Client: What can you tell me about how this minibinder sits on its target, an SCP-2 sterol transfer family protein from Micromonosporaceae?

Target: MSETTREFFDALERHGHERLLKKTNGTIRFDLEHDHQVDHWLVEIRGGAVRVSQQNSDADTVVRSDNAFFDRMVRGEAKPLPAWLRNDITTEGKFQFIVLLERLFAPPPGARHPRLAVRDGGSDEK

Starting binder: DKLEELFEFLKEIVEDAEDLRDFYTEIYREFIEEVEKGGNISPEKSKFVFVLLFAHQILIKEYENN

Folding the sequences together gives this model.
Amino acid sequence: MSETTREFFDALERHGHERLLKKTNGTIRFDLEHDHQVDHWLVEIRGGAVRVSQQNSDADTVVRSDNAFFDRMVRGEAKPLPAWLRNDITTEGKFQFIVLLERLFAPPPGARHPRLAVRDGGSDEK
Amino acid sequence: DKLEELFEFLKEIVEDAEDLRDFYTEIYREFIEEVEKGGNISPEKSKFVFVLLFAHQILIKEYENN
Repeated sequence: MSETTREFFDALERHGHERLLKKTNGTIRFDLEHDHQVDHWLVEIRGGAVRVSQQNSDADTVVRSDNAFFDRMVRGEAKPLPAWLRNDITTEGKFQFIVLLERLFAPPPGARHPRLAVRDGGSDEK
Repeated sequence: DKLEELFEFLKEIVEDAEDLRDFYTEIYREFIEEVEKGGNISPEKSKFVFVLLFAHQILIKEYENN
């Protein structure tokens, strides 16, 4: 398990409510693959409050990714929607999951607004 | 039914018309950039993105008219 992955989920549990509205509810399981292993991270969202655990439980949506690629998304070097379109991550379950994923991954500092992300020319330029 | 579920979900995660407009713009840009790269985007995923963009436009108009 990478330090980037652990830090992401720890931060999500502590500060996720700052990114999510109080009306947000749902469960997402992240299946992160590395070295012939799969780590399961269950994210439960109730009224915008986030709880994270390492469980292989059913969820509204299951997201599968190579762990190294997941860490790139955490660092803002890749974005969830483009990654999903290219099959760099795969999902099963409710189709609205991609919208929630975009909310869960914080943009890089100074790129919170779409205009700023484009002008910044950061890690999302190719 | 799926469009209706999407409306309710969007209302859960966006706050107002400005937030909706910003999110719409981001999704549109990201989708177009992937199309321009010549990526092999499945018809099912493309259809979902179009439905998602359509839902955003409807909700933006709803929020701005109220």

Consultant: All the structures and binding changes here are computed, not measured. The binder's three helices cover a largely hydrophobic patch that includes the target's Leu81, Trp84, Leu85, Phe95 and Val99. Around it lie the target's charged Lys79, Arg86, Glu102 and Arg103, and a loop running from Leu21 to Asn25.

Client: The binder's Asp19 forms a salt bridge with the target's Arg103. Is binding stronger or weaker with Asp19→Glu?

Consultant: Far weaker, in the prediction, with no reliable placement on the target. The charge is unchanged, so the extra carbon may spoil the geometry of the pairing.

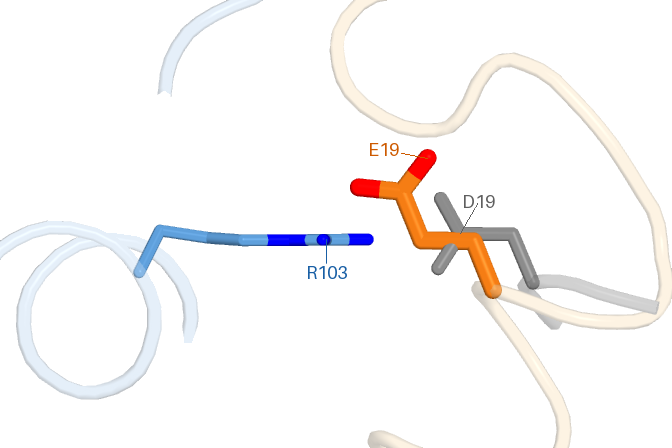
Asp19→Glu near the target's Arg103, overlaid on the earlier pose, with the old side chain gray, the new one orange and target residues blue. Each close-up shows one of several predicted models, with close polar atoms joined by dashes; the text goes by what most predictions agree on, which may be fewer bonds.

Client: Val14 grazes the target's Leu21, Lys23 and Arg103, Phe23 rests on its Val99 and Glu102, and Leu52 on Val99. Does binding survive Val14→Gly/Phe23→Leu/Leu52→Glu intact?

Consultant: No, it is predicted to weaken greatly, and the docking becomes uncertain. Less bulk and a new charge beside Val99 could both hurt, but the changes can't be separated.

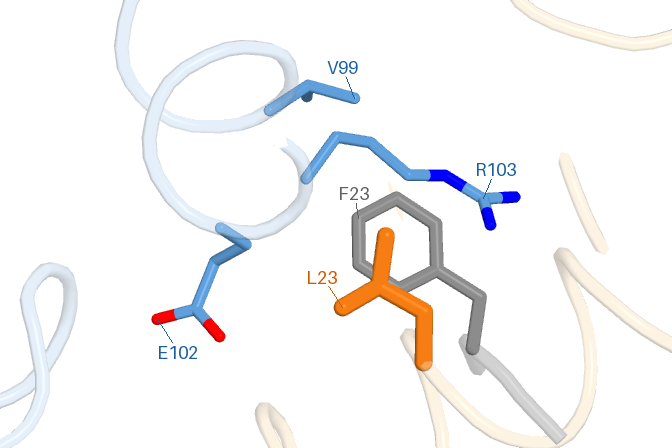
Phe23→Leu on the earlier pose, with the target's Val99, Glu102 and Arg103.

Client: Ile13 meets the target's Val99 and makes a backbone hydrogen bond to Arg103, Phe31 skims Leu85, and Leu52 touches Val99. Does Ile13→Tyr/Phe31→Leu/Leu52→Phe make a stronger binder or a weaker one?

Consultant: A much weaker one, as modelled, without a dependable pose. Two new aromatic rings may crowd the area around Val99.

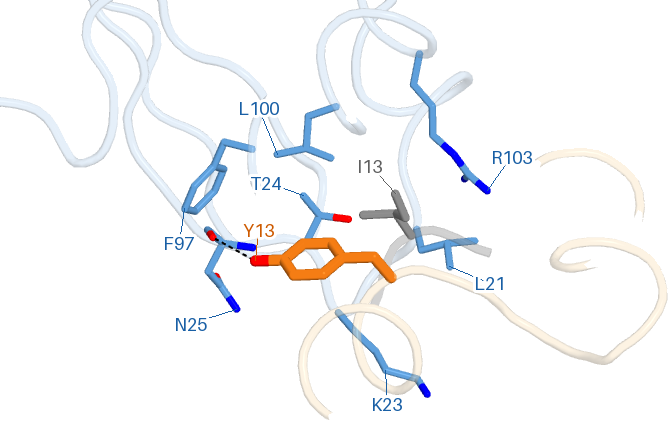
Ile13→Tyr with nearby target residues, including Thr24, Leu100 and Arg103.

Client: Glu26 lies near the target's Glu102, another negative charge. Does Glu26→Lys weaken binding?

Consultant: No, predicted binding is stronger. Lys26 lies against Glu102 and forms a salt bridge, probably turning repulsion into attraction. This becomes the working design.

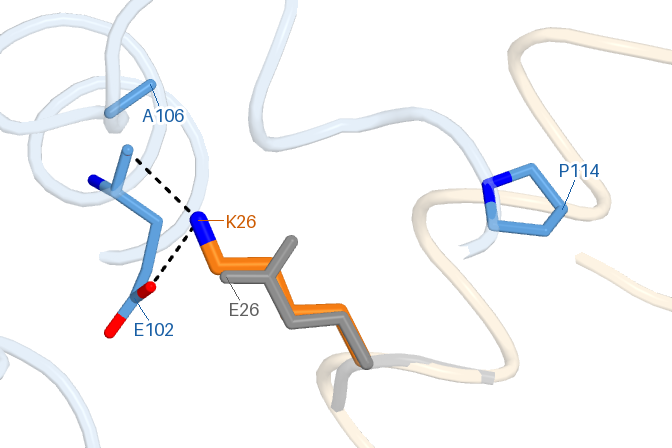
Glu26→Lys with the target's Glu102, Ala106 and Pro114.

Client: Asp22 has no lasting target contact, while Lys45 lies against the target's Trp84 and Leu85 and hydrogen-bonds to Asn87 and the Trp84 backbone. Is Asp22→Phe/Lys45→Leu predicted to bind more strongly?

Consultant: No, it appears to bind far more weakly, with no clear pose. Leucine's side chain cannot make those hydrogen bonds, a plausible cause, though Phe22 may contribute.

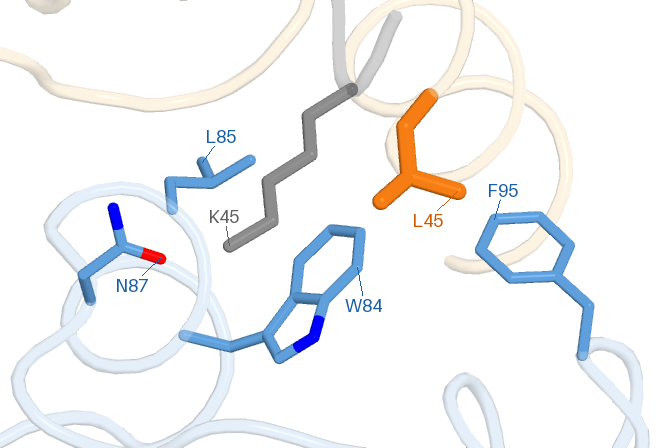
Lys45→Leu with the target's Trp84, Leu85, Asn87 and Phe95.

Client: Glu12 makes a backbone hydrogen bond to the target's Thr24, Val14 brushes Leu21, Lys23 and Arg103, and Gly39 has no regular contact. Is binding preserved with Glu12→Gln/Val14→Tyr/Gly39→Thr?

Consultant: Preserved and improved, by prediction. Gln12 keeps that bond and adds one to the target's Asn25 backbone, Thr39 reaches Arg86, and Tyr14 lightly touches Leu21, Val99 and Arg103. Any of these could help, and all three changes join the working design.

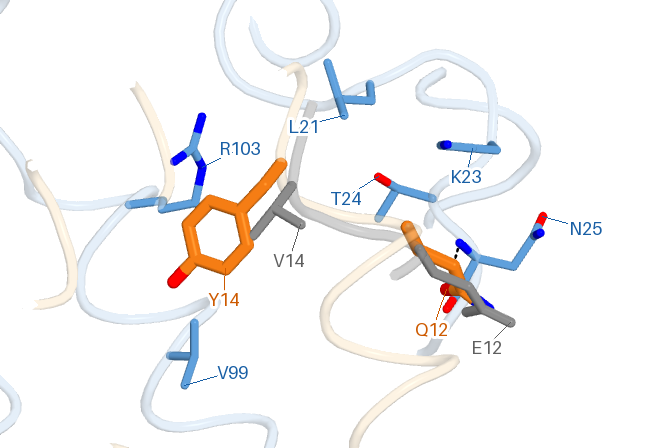
Glu12→Gln/Val14→Tyr with target residues including Thr24, Asn25, Val99 and Arg103.

Client: Glu30 sits against the target's Lys79 and Pro82, close to its Glu102. Stronger or weaker with Glu30→Lys?

Consultant: Predicted binding is far weaker, and no convincing pose emerges. Lysine might suit Glu102, but it would also face the positive Lys79, which may matter more.

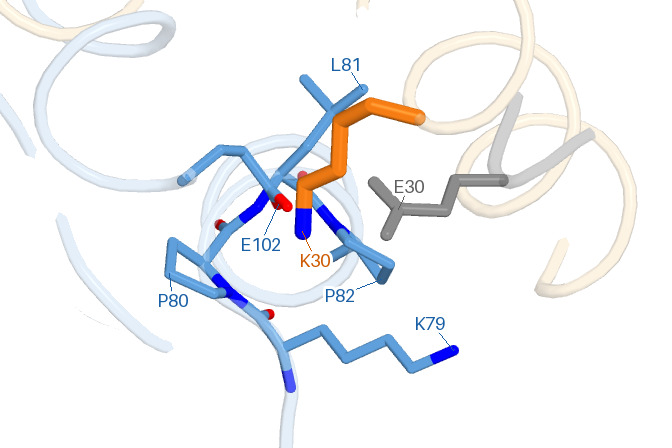
Glu30→Lys on the earlier pose, with target residues including Lys79, Pro82 and Glu102.

Client: Glu15, Ile27 and Ile41 touch the target's Leu21, Leu81 and Leu85, respectively. Does binding come through Glu15→Lys/Ile27→Asp/Ile41→Lys intact?

Consultant: No, computed binding drops sharply. Lys15 hardly reaches Leu21, Lys41 leaves Leu85, and Asp27 meets Lys79 with its charge near Glu102. The binder's Lys26 also loses its salt bridge. Trading hydrophobic contacts for charges probably costs the most.

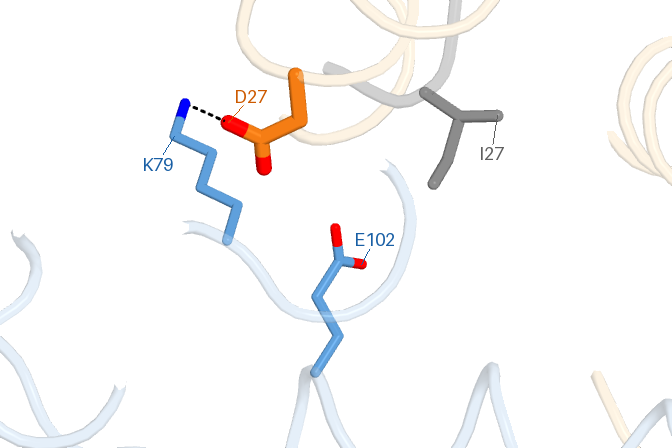
Ile27→Asp with the target's Lys79 and Glu102, the old binder overlaid on the new pose.

Client: Leu10 rests on the target's Val99. Is Leu10→Lys a stronger or weaker binder than the working design?

Consultant: A weaker one, as predicted. Lys10 makes no consistent contact, and the binder's Ile13 also loses Val99. A charge may sit poorly beside this nonpolar patch.

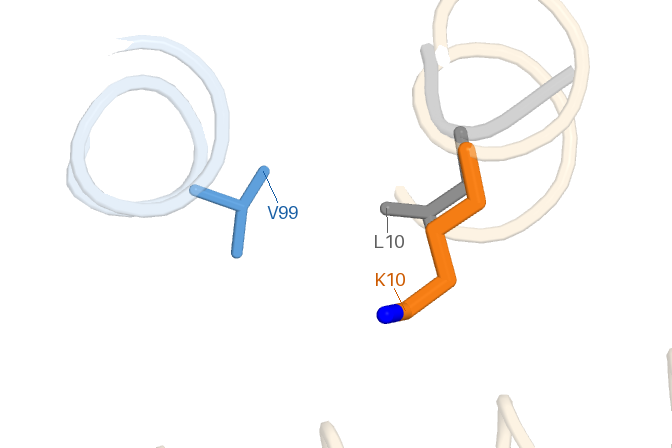
Leu10→Lys beside the target's Val99.

Client: Phe9 lies against the target's Gln96 and Phe97. Does Phe9→Lys make a weaker binder?

Consultant: Yes, a far weaker one in the model, with no trustworthy placement. A flexible, charged chain is probably a poor substitute for the ring against Phe97.

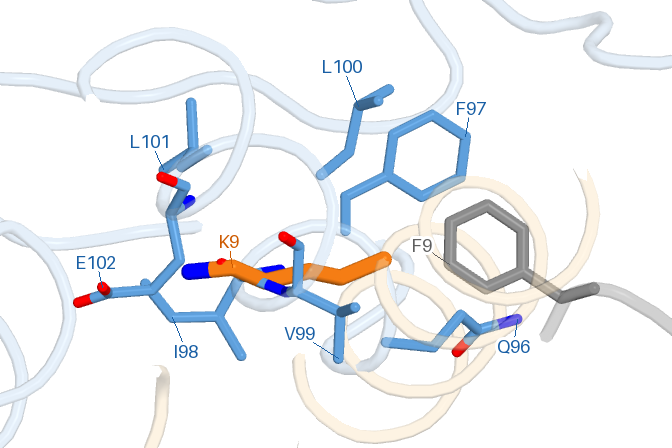
Phe9→Lys on the earlier pose, with target residues Gln96 through Glu102.

Client: Glu44 just reaches the target's Phe95, and Phe48 nestles against Trp84, Phe95 and Gln96. Is Glu44→Pro/Phe48→Ile predicted to bind more strongly?

Consultant: No, it appears much weaker, and its position is unresolved. Isoleucine may underfill the aromatic site, proline may disturb the third helix, or both.

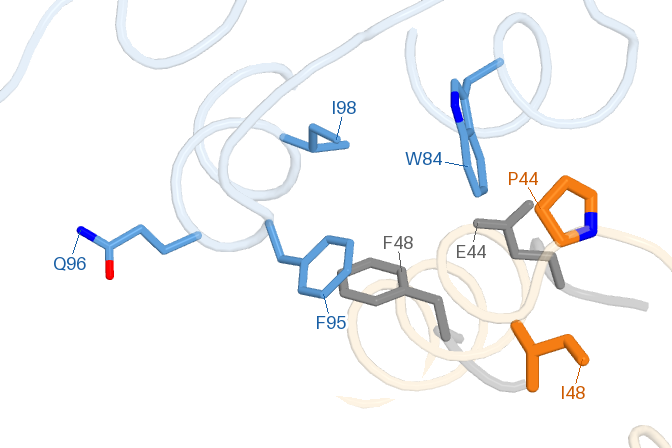
Glu44→Pro/Phe48→Ile with the target's Trp84, Phe95, Gln96 and Ile98.

Client: Gln12 hydrogen-bonds with the target's Thr24 and Asn25, Ile41 touches Leu85, and Leu52 touches Val99. Is binding preserved with Gln12→Lys/Ile41→Val/Leu52→Val?

Consultant: No, it's greatly reduced in the prediction, leaving no credible pose. The shorter valines may fall short of their partners, and Lys12 brings a positive charge toward the target's Lys23.

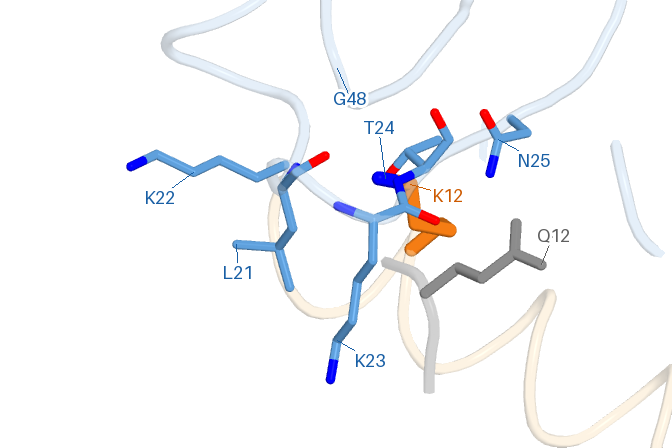
Gln12→Lys on the earlier pose, with target residues including Lys23, Thr24 and Asn25.

Client: Thr39, in a loop, touches the target's Arg86. Stronger or weaker with Thr39→Trp?

Consultant: Weaker, as computed. Trp39 still touches Arg86, and the binder's Glu30 gains a salt bridge to Lys79, but Ile13 loses Val99. The bulk may shift the binder, though the contacts give no clear explanation.

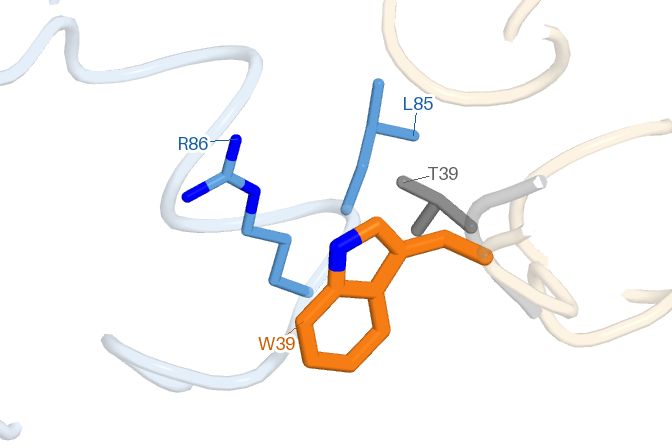
Thr39→Trp with the target's Leu85 and Arg86.

Client: Back at Leu10, against the target's Val99, does binding survive Leu10→Met?

Consultant: Yes, predicted binding is about equal, and the working design keeps leucine. Met10 loses steady contact with Val99, as lysine does, so lysine's penalty may come from its charge rather than that lost contact.

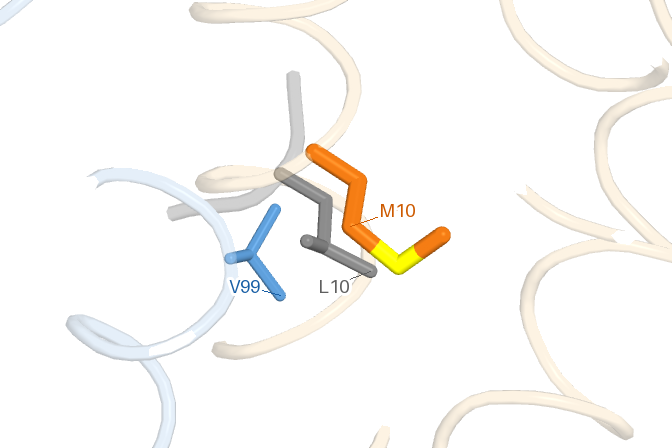
Leu10→Met beside the target's Val99.

Client: With Phe9 against the target's Gln96 and Phe97, does Phe9→Arg give a stronger binder or a weaker one?

Consultant: A far weaker one is predicted, with no settled pose. Both positive replacements fare alike, suggesting this spot prefers a nonpolar side chain.

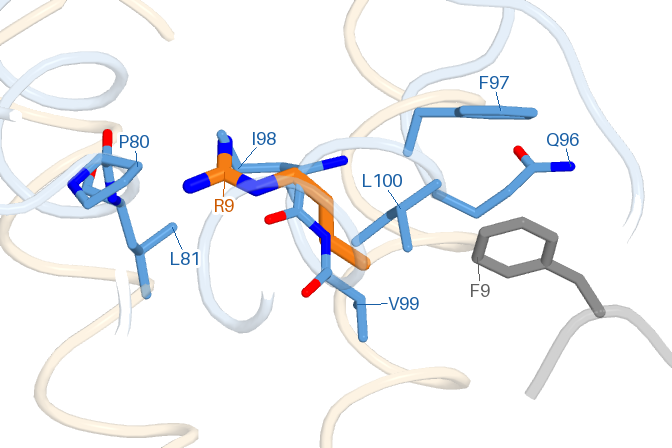
Phe9→Arg on the earlier pose, with target residues including Gln96, Phe97 and Leu100.

Client: Ile27 contacts the target's Leu81, and Phe31 grazes Leu85. Does Ile27→Glu/Phe31→Trp weaken binding?

Consultant: Yes, modelled binding is weaker. Trp31 reaches Leu81 and Pro82, and Glu27 pairs with Lys79 but sits near Glu102. That repulsion, and the binder's Phe23 slipping off Val99 and Arg103, may outweigh the gains.

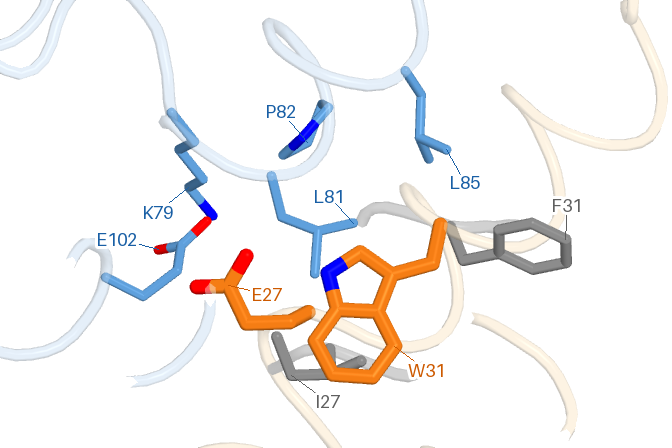
Ile27→Glu/Phe31→Trp with the target's Lys79, Leu81, Pro82, Leu85 and Glu102.

Client: Glu15 touches the target's Leu21, and Ile27 its Leu81. Is Glu15→Asp/Ile27→Thr predicted to bind more strongly?

Consultant: Yes, it appears to, and both changes enter the working design. Each smaller residue keeps its partner, so the contacts don't explain the gain. Unlike the acids tried at 27, threonine stays on Leu81 and brings no charge near Glu102.

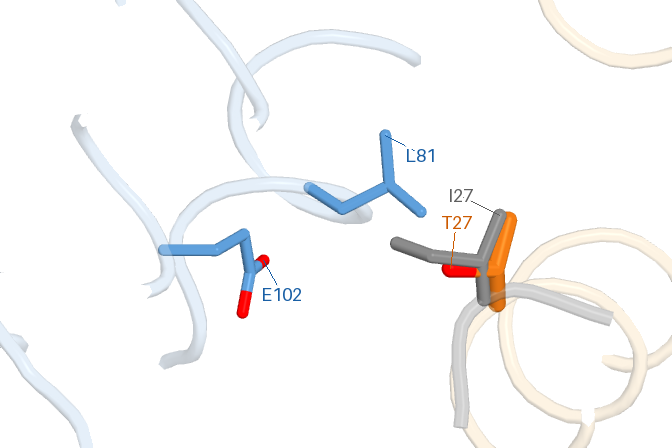
Ile27→Thr with the target's Leu81 and Glu102.

Client: Glu34 lies on the target's Pro82, Leu85 and Arg86, forming a salt bridge with the last. Phe48 meets Trp84, Phe95, Gln96 and Ile98. Is binding preserved with Glu34→Ile/Phe48→Tyr?

Consultant: No, it's predicted to fall steeply. Ile34 keeps its neighbors but cannot form the salt bridge, Tyr48 holds only Trp84 and Phe95, and the binder's Lys26 no longer pairs with Glu102. Either change could be responsible.

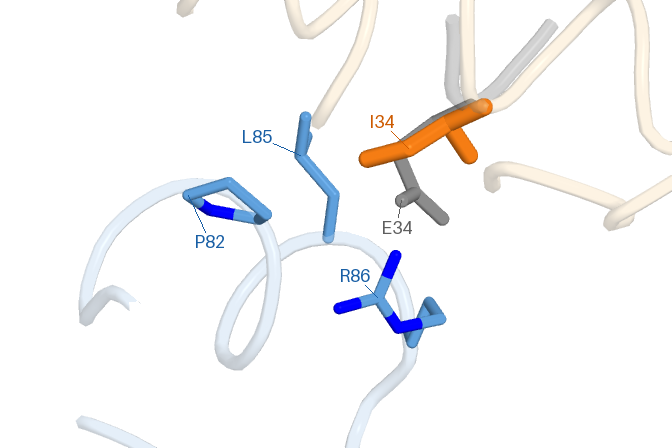
Glu34→Ile with the target's Pro82, Leu85 and Arg86.

Client: Which design comes out best overall?

Consultant: The one carrying Glu12→Gln/Val14→Tyr/Glu15→Asp/Glu26→Lys/Ile27→Thr/Gly39→Thr. It is predicted to bind far better than the start, with a confidently modelled interface.

Final binder: DKLEELFEFLKQIYDDAEDLRDFYTKTYREFIEEVEKGTNISPEKSKFVFVLLFAHQILIKEYENN

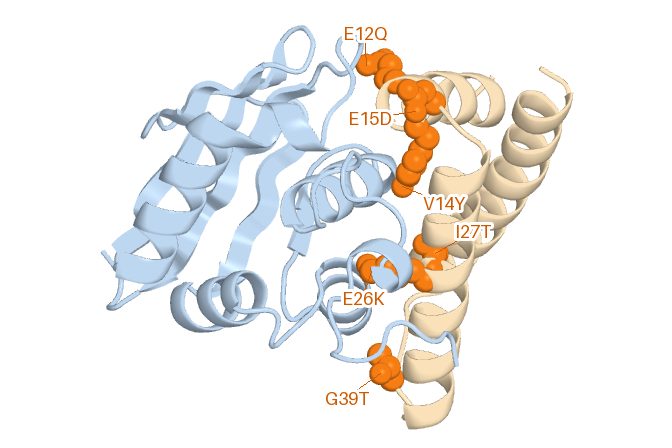
The final complex, target pale blue and binder pale orange, with side chains that differ from the start as orange spheres.

Client: What does this target want from a binder?

Consultant: The predictions favor a hydrophobic center: the binder's Phe9 against the target's Phe97, Phe48 against Trp84 and Phe95, Ile41 on Leu85, and Ile13, Phe23 and Leu52 around Val99. Around that, they favor matched charges, with the binder's Asp19 facing Arg103, Lys26 facing Glu102 and Glu34 facing Arg86. Lys45 and Gln12 add hydrogen bonds, and a small, uncharged residue at 27 suits Leu81.

They disfavor positive charges at binder positions 9, 10 and 30, a longer acid at 19 and tryptophan at 39. Acids at 27 and replacements at 41, 45, 48 or 52 also look risky, though those appear only alongside other changes.